A binder at this site on the endodeoxyribonuclease RusA faced a largely polar problem: it had to satisfy exposed backbone groups along the target's N-terminal strand while fitting against the side chains of a neighbouring helix and loops. All structures and outcomes described here were computed, with each verdict resting on a modelled interface and none on an experiment.

Target sequence: MISLTIHMVLFSKARPRVTSRGTFMPKDYQDKRKEMLRQIKEQYQGEPLEGPIRLELDVYGEGRADADNIIGAFMDTANKVLWVDDRVSIIPEIQVRWKKAARGSSRWEVRIYPLNCEQEPLF

Starting nanobody sequence: QVQLVESGGGLVQAGGSLRLSCAASGFTISSQYVRWYRQAPGKEREWVAAISGSGDSTYYADSVKGRFTISRDNAKNTVYLQMNSLKPEDTAVYYCNVNVPLGPYTNEPYWGQGTQVTVSA

Predicted starting complex, target first:
Amino acid sequence: MISLTIHMVLFSKARPRVTSRGTFMPKDYQDKRKEMLRQIKEQYQGEPLEGPIRLELDVYGEGRADADNIIGAFMDTANKVLWVDDRVSIIPEIQVRWKKAARGSSRWEVRIYPLNCEQEPLF
Amino acid sequence: QVQLVESGGGLVQAGGSLRLSCAASGFTISSQYVRWYRQAPGKEREWVAAISGSGDSTYYADSVKGRFTISRDNAKNTVYLQMNSLKPEDTAVYYCNVNVPLGPYTNEPYWGQGTQVTVSA
Repeated sequence: MISLTIHMVLFSKARPRVTSRGTFMPKDYQDKRKEMLRQIKEQYQGEPLEGPIRLELDVYGEGRADADNIIGAFMDTANKVLWVDDRVSIIPEIQVRWKKAARGSSRWEVRIYPLNCEQEPLF
Repeated sequence: QVQLVESGGGLVQAGGSLRLSCAASGFTISSQYVRWYRQAPGKEREWVAAISGSGDSTYYADSVKGRFTISRDNAKNTVYLQMNSLKPEDTAVYYCNVNVPLGPYTNEPYWGQGTQVTVSA
């Protein structure tokens, strides 16, 4: 299994911005992605998992953002770093839980389990 | 065998100081991301502090920022938590945690057995 704790405020995946110079992600989102990626790489130097995997994500924070955008921010950042690709055949199981916490205690607790087609998870 | 042992807990009056140690054996802690957690009776385990593998980054929960300092001594294969200006609400069992790669697709979590800190009013 892989286990990580990312010490960051909760943030949402941003929508791309279309400009005359092209399509790009907002700078604030890019900066948060870079910091999250830095913390991931400090805690996991192994290979991206080839799947299938179960992702468990516990997020701690004030709970004002949409759930899909919180999940999207983490998965966008972790793609090709923790797993080889974000297809459902690679990540068939996702559990997400939110727990209320103060901003200074905001964090993302991540657990990733390999799923073996011949074996099921133990309780 | 990977093992973590916390020490340095005890009874102290409010306003006092303690230094906790997390000694590692079976692996080298010097390149590892190390965290301190605490758990008071009847409460969930809460994160307290962390130090990066390089030692360039330290992180603290708001409740301890400015009072606690995490550091490492690579020669002793040990991480420390210096706790100053202790308050009764700091009373808890303190645990260190490290995630150790045992292969190319893992970073298995390891925990010490904990050390009790009790802060009297």

Residues were numbered sequentially along each chain, without an antibody numbering scheme.

Round 1 paired Tyr105Trp with Thr106Tyr in the binder's CDR3 and gave a large predicted loss against the starting design. Tyr105 had rested on the target's Glu47, Pro48 and Leu49, while Thr106 only grazed target Met1, Ile2 and Tyr44. The variant could not be placed reliably. The added bulk may have crowded the loop, but neither edit could be blamed individually.

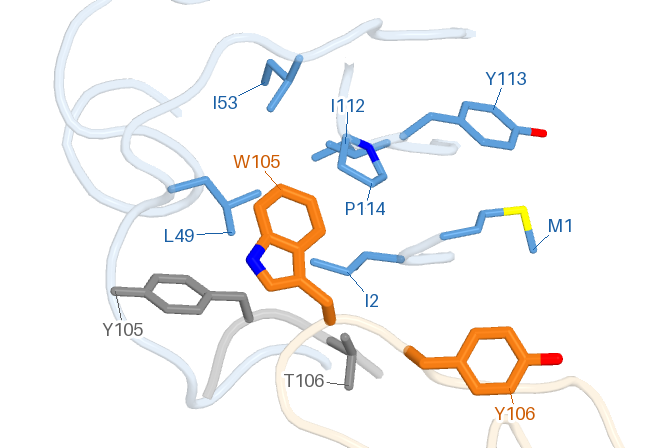
Tyr105Trp and Thr106Tyr are shown with target residues including Met1, Ile2 and Leu49, with old side chains in gray, new ones in orange and the target's residues in blue. Dashes in these pictures mark polar contacts in a single prediction; the text goes by what most predictions agree on, which may be fewer bonds.

In round 2, Tyr105Val alone sharply reduced predicted binding, and the starting design was kept. The edit removed the ring that had lain across target Glu47, Pro48 and Leu49, and no dependable binding mode emerged. That packing may have mattered to the interface as it then stood, or valine itself may have suited the loop poorly.

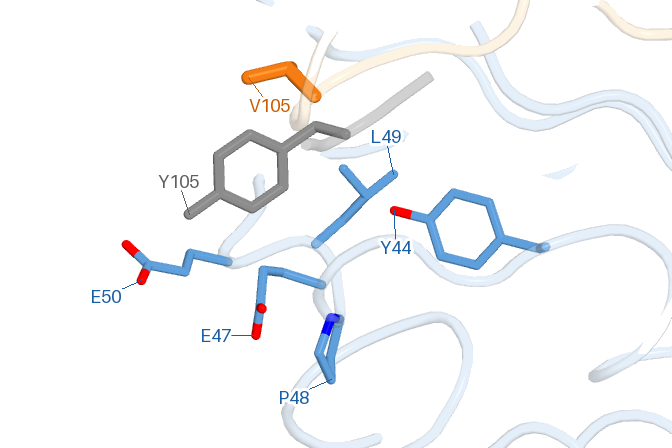
Tyr105Val is overlaid on the earlier design's pose beside target Glu47, Pro48 and Leu49.

Tyr33Phe, in CDR1, left predicted binding essentially unchanged in round 3 and was not adopted. The tyrosine had hydrogen-bonded to target His7 and leaned on Gln43. Phenylalanine lost the bond but lay against target His7, Glu42 and Gln43, suggesting that the hydroxyl was dispensable while the ring remained.

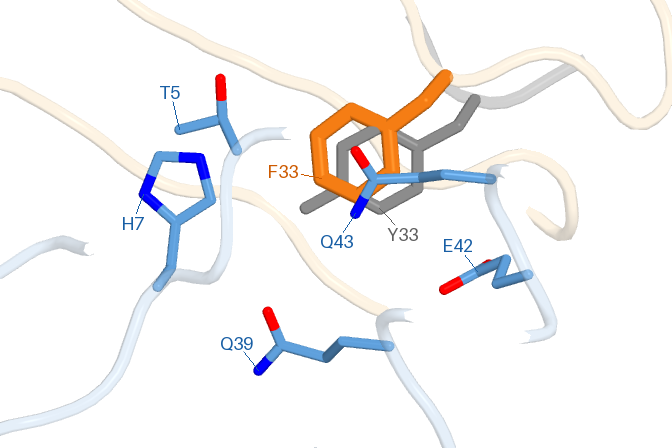
Tyr33Phe is shown with target His7, Glu42 and Gln43.

Round 4 introduced Tyr59Trp in CDR2, and the variant far outperformed the starting design in silico, becoming the best design so far. Tyrosine had touched target His7 and hydrogen-bonded to Arg38. Tryptophan gave up that bond, formed one with the backbone of target His7, and packed against both His7 and Gln39. Nearby, binder Tyr33 moved its hydrogen bond from target His7 to Glu42, against which it also settled, and binder Arg35 gained a bond to the backbone of target Thr5. The indole's broader face and NH donor probably fitted this spot better, although the neighbouring adjustments may have contributed.

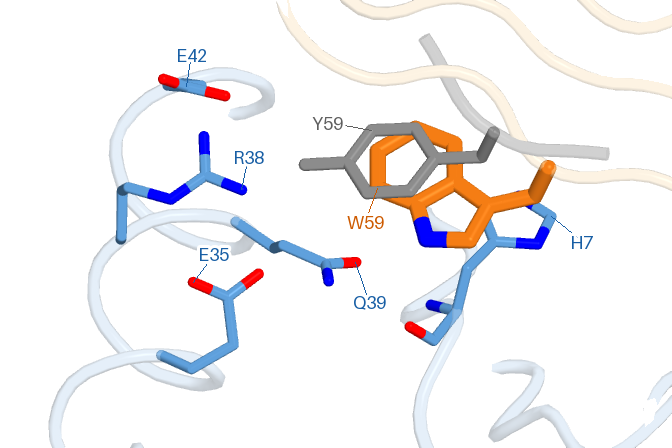
Tyr59Trp is shown among target His7, Arg38 and Gln39.

Round 5 combined Ser31His and Arg35Tyr in CDR1, and predicted binding was improved, so both were carried forward. Position 31 only brushed target Glu42 before and after. Tyr35 preserved arginine's packing on target Thr5 and its hydrogen bonds to the Thr5 backbone and Gln43, but lay against target His7 instead of bonding to it. Binder Trp59 lost its backbone bond to that histidine. A rigid ring doing the work of a flexible, charged side chain was a plausible source of the gain, but the edits were not tested separately.

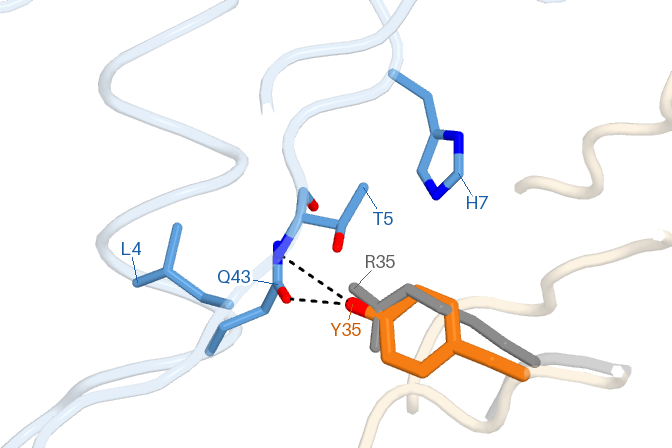
Arg35Tyr is shown with target Leu4, Thr5, His7 and Gln43.

With Tyr105Arg in round 6, the design was about as likely to bind as before, by the model, and tyrosine stayed. Arginine kept contact with target Glu47 and Leu49 and added a salt bridge to Glu47. It no longer covered target Pro48, however, and the backbone of binder Pro104 lost its hydrogen bond to target Tyr44. The charge pair may simply have offset these losses.

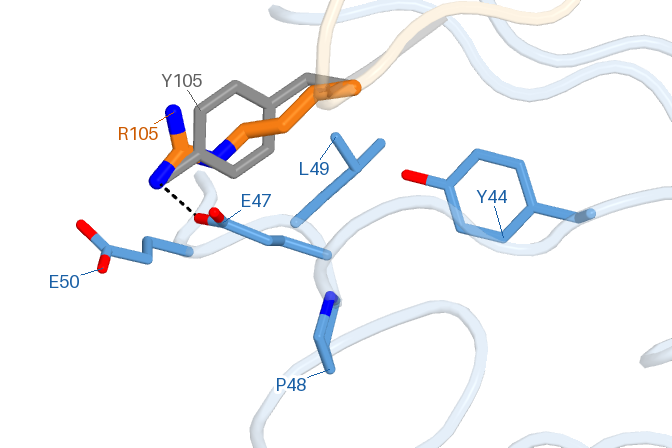
Tyr105Arg is shown beside target Tyr44, Glu47, Pro48 and Leu49.

Trp59Asn, the edit in round 7, was predicted to diminish binding greatly and was discarded. Tryptophan had covered target His7, and with asparagine the complex had no trustworthy arrangement. Since tyrosine had also served here, the position appeared to need an aromatic surface that a small amide could not supply.

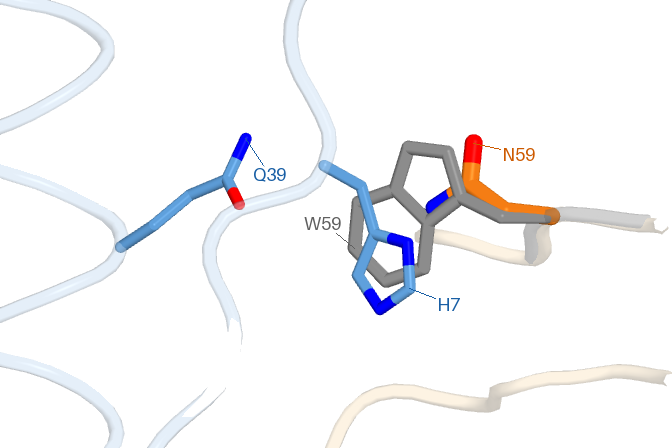
Trp59Asn is superimposed on the earlier design's pose near target His7 and Gln39.

Round 8 tested Asn107Met in CDR3, which underperformed heavily in silico and was dropped. Asn107 had made backbone-to-backbone hydrogen bonds with target Met1 and Ser3, nestled against Ile2 and Tyr44, and used its side chain to bond to the backbones of target Ser3 and Gln43. The variant's placement was uncertain. Methionine is longer and has no side-chain amide, so it probably could not sustain this network.

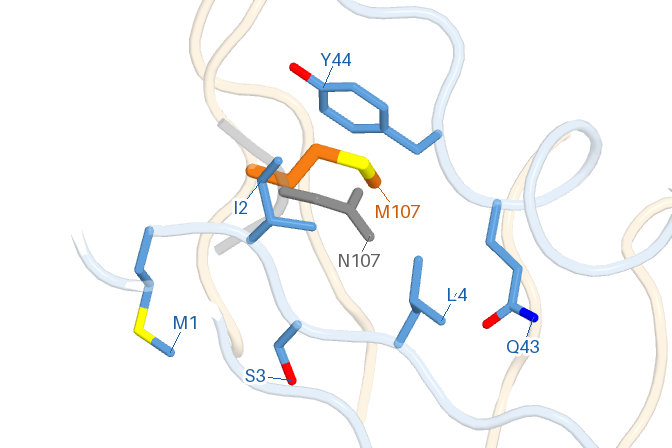
Asn107Met is laid onto the earlier design's pose among target Met1, Ile2, Ser3, Gln43 and Tyr44.

In round 9, Pro109Glu brought a large predicted loss, and proline was retained. This CDR3 residue had sat against target Met1 and Ser3, whereas the glutamate variant yielded no reliable complex. Replacing a compact ring with a flexible acid may have cost both that contact and the backbone restraint that shaped the loop.

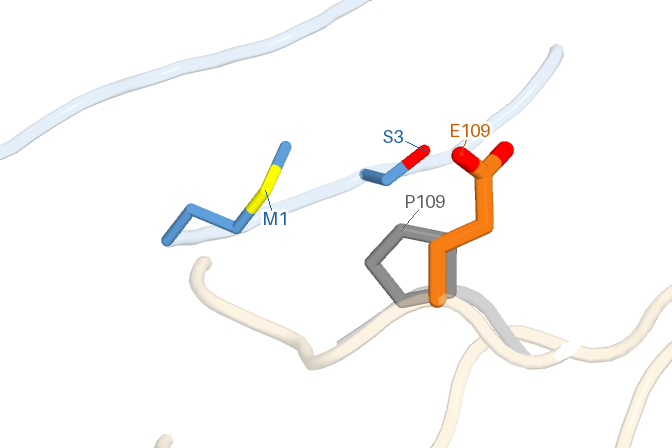
Pro109Glu is overlaid on the earlier design's pose next to target Met1 and Ser3.

Round 10 made Tyr33Leu and Asn107Ser together, leaving the design much less likely to bind, by the model; neither edit was kept. Tyr33 had hydrogen-bonded to target Glu42 and rested on Glu42 and Gln43, while Asn107 had tied CDR3 to the target's first strand. The new contacts could not be assigned with confidence. Leucine lacks a flat ring and serine has less reach than asparagine, so either edit or both could have been responsible.

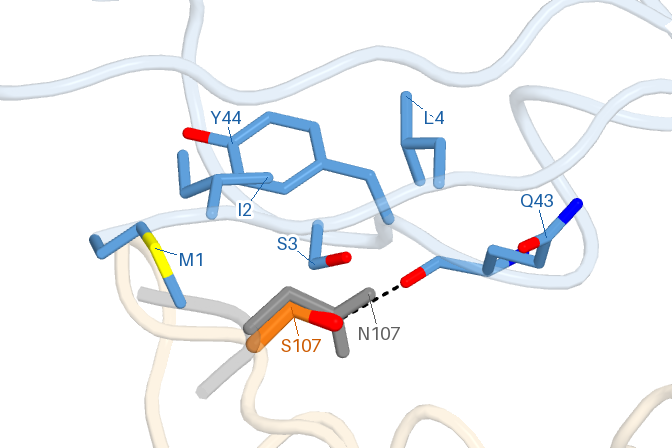
Asn107Ser is shown with target Met1, Ile2, Ser3, Gln43 and Tyr44.

Ala50Ser in CDR2 was predicted to boost binding in round 11, and this variant became the best design so far. Alanine had simply touched target His7. Serine held that contact and added a hydrogen bond to the same residue. A small hydroxyl apparently gave the histidine a polar partner without crowding binder Trp47 and Trp59, which also lay against it.

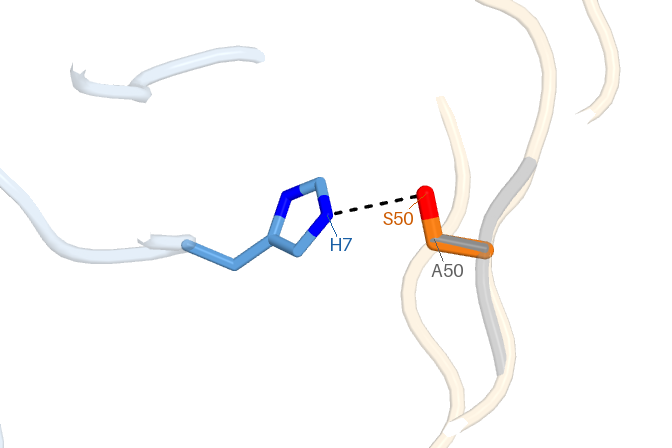
Ala50Ser is shown beside target His7.

Round 12 tried Tyr35Glu, which strongly reduced predicted binding and was rejected. Glutamate hydrogen-bonded to target Thr5, but lost tyrosine's packing on that residue and its bonds to the Thr5 backbone and Gln43. Binder Tyr33 also shifted from target Glu42 toward Thr5 and His7, and binder Tyr37 lost its bond to target Glu109. Arginine and tyrosine had both spanned the target's strand and helix, which the shorter, acidic side chain seemed unable to do.

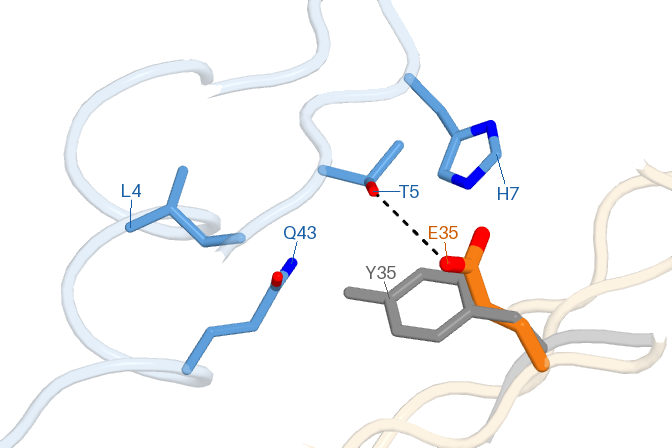
Tyr35Glu is shown with target Leu4, Thr5, His7 and Gln43.

In round 13, His31Gln made no appreciable difference to predicted binding, and histidine remained. Both side chains only skimmed target Glu42, consistent with a peripheral position. This hinted, without proving it, that the edit at position 35 had mattered more in round 5.

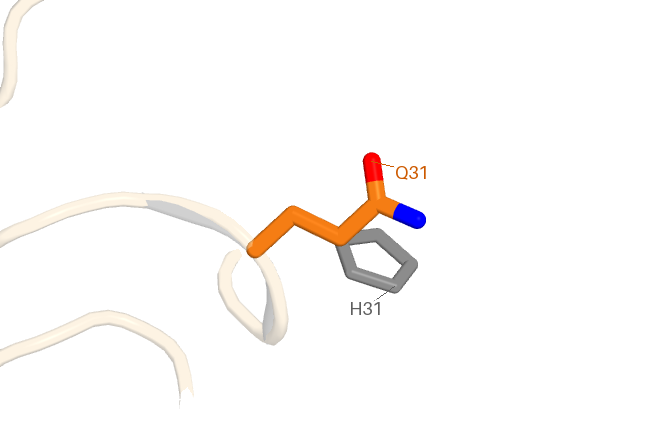
His31Gln is shown with no target residue close enough to be drawn.

Tyr105Thr performed on a par with the best design so far in silico in round 14 and was not taken up. Of tyrosine's target partners, Glu47, Pro48 and Leu49, threonine retained only Leu49, and the backbone bond from binder Pro104 to target Tyr44 disappeared. The contacts did not explain why threonine was tolerated when the similarly shaped valine had not been. The edits accepted since round 2 may have made the interface less dependent on this position.

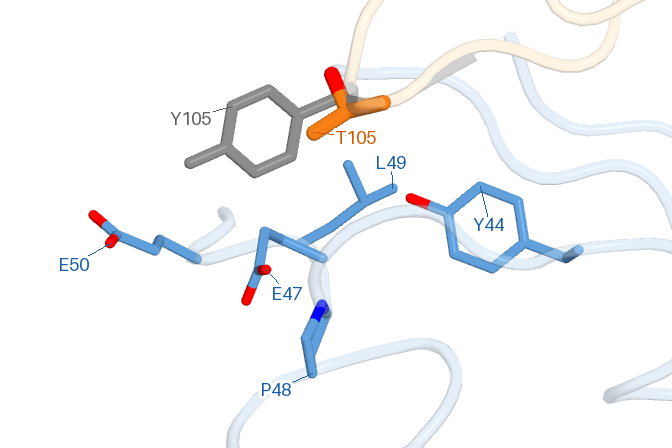
Tyr105Thr is shown near target Tyr44, Glu47, Pro48 and Leu49.

Round 15 placed Asn99Leu in CDR3, at a steep cost to predicted binding, so asparagine stayed. Asn99 had lain against target Ser3 and hydrogen-bonded to both its backbone and its side chain. No convincing pose was found with leucine, which is similar in size but cannot make those bonds, pointing to a need for polarity here.

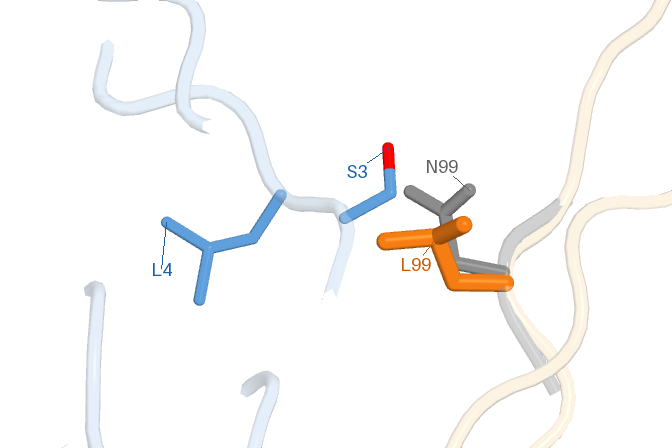
Asn99Leu is superimposed on the earlier design's pose beside target Ser3 and Leu4.

In round 16, Ser57Gly in CDR2 left predicted binding about level and was not carried forward. Serine had made only glancing contact with target Arg38, and glycine had no persistent partner, so there was probably little to lose.

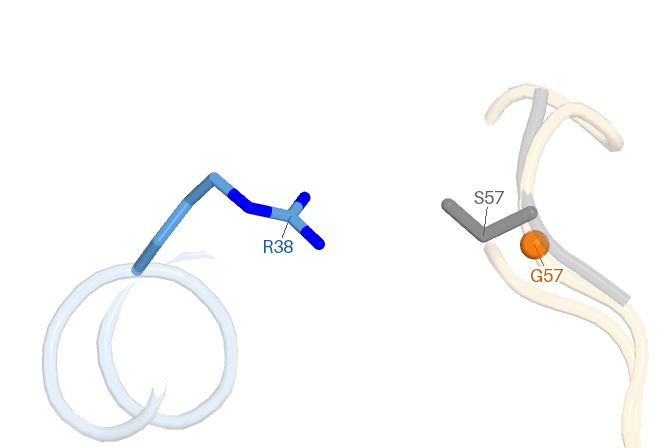
Ser57Gly is shown with target Arg38.

The best design overall came from round 11. It carried Ser31His, Arg35Tyr, Ala50Ser and Tyr59Trp, far outperformed the starting nanobody in silico, and had a confidently modelled interface.

Final sequence: QVQLVESGGGLVQAGGSLRLSCAASGFTISHQYVYWYRQAPGKEREWVASISGSGDSTWYADSVKGRFTISRDNAKNTVYLQMNSLKPEDTAVYYCNVNVPLGPYTNEPYWGQGTQVTVSA

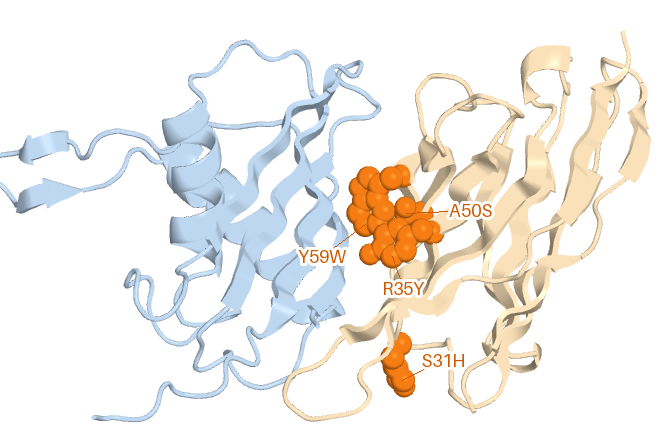
The whole final complex is shown with the target in pale blue, the binder in pale orange and the side chains that differ from the start as orange spheres.

Taken together, the predictions favored a binder that met the target's N-terminal strand with hydrogen bonds and enclosed target His7. In CDR3, this meant keeping the short amides of Asn99 and Asn107 against target Ser3, with the ring of Pro109 beside target Met1. Around target His7, they favored a large aromatic at binder position 59, tryptophan over tyrosine, and a small hydroxyl at position 50, alongside the untested framework residue Trp47. Binder position 35 was well served by a tyrosine long enough to link target Thr5 and Gln43, and position 33 by either tyrosine or phenylalanine against the helix.

Binder positions 31 and 57 appeared to contribute little, while position 105 accepted arginine or threonine in the later designs but not valine in the starting one. The changes that the predictions argued against were hydrophobic replacements for the CDR3 asparagines, glutamate at binder position 35 or 109, and a small polar residue in place of the aromatic at position 59.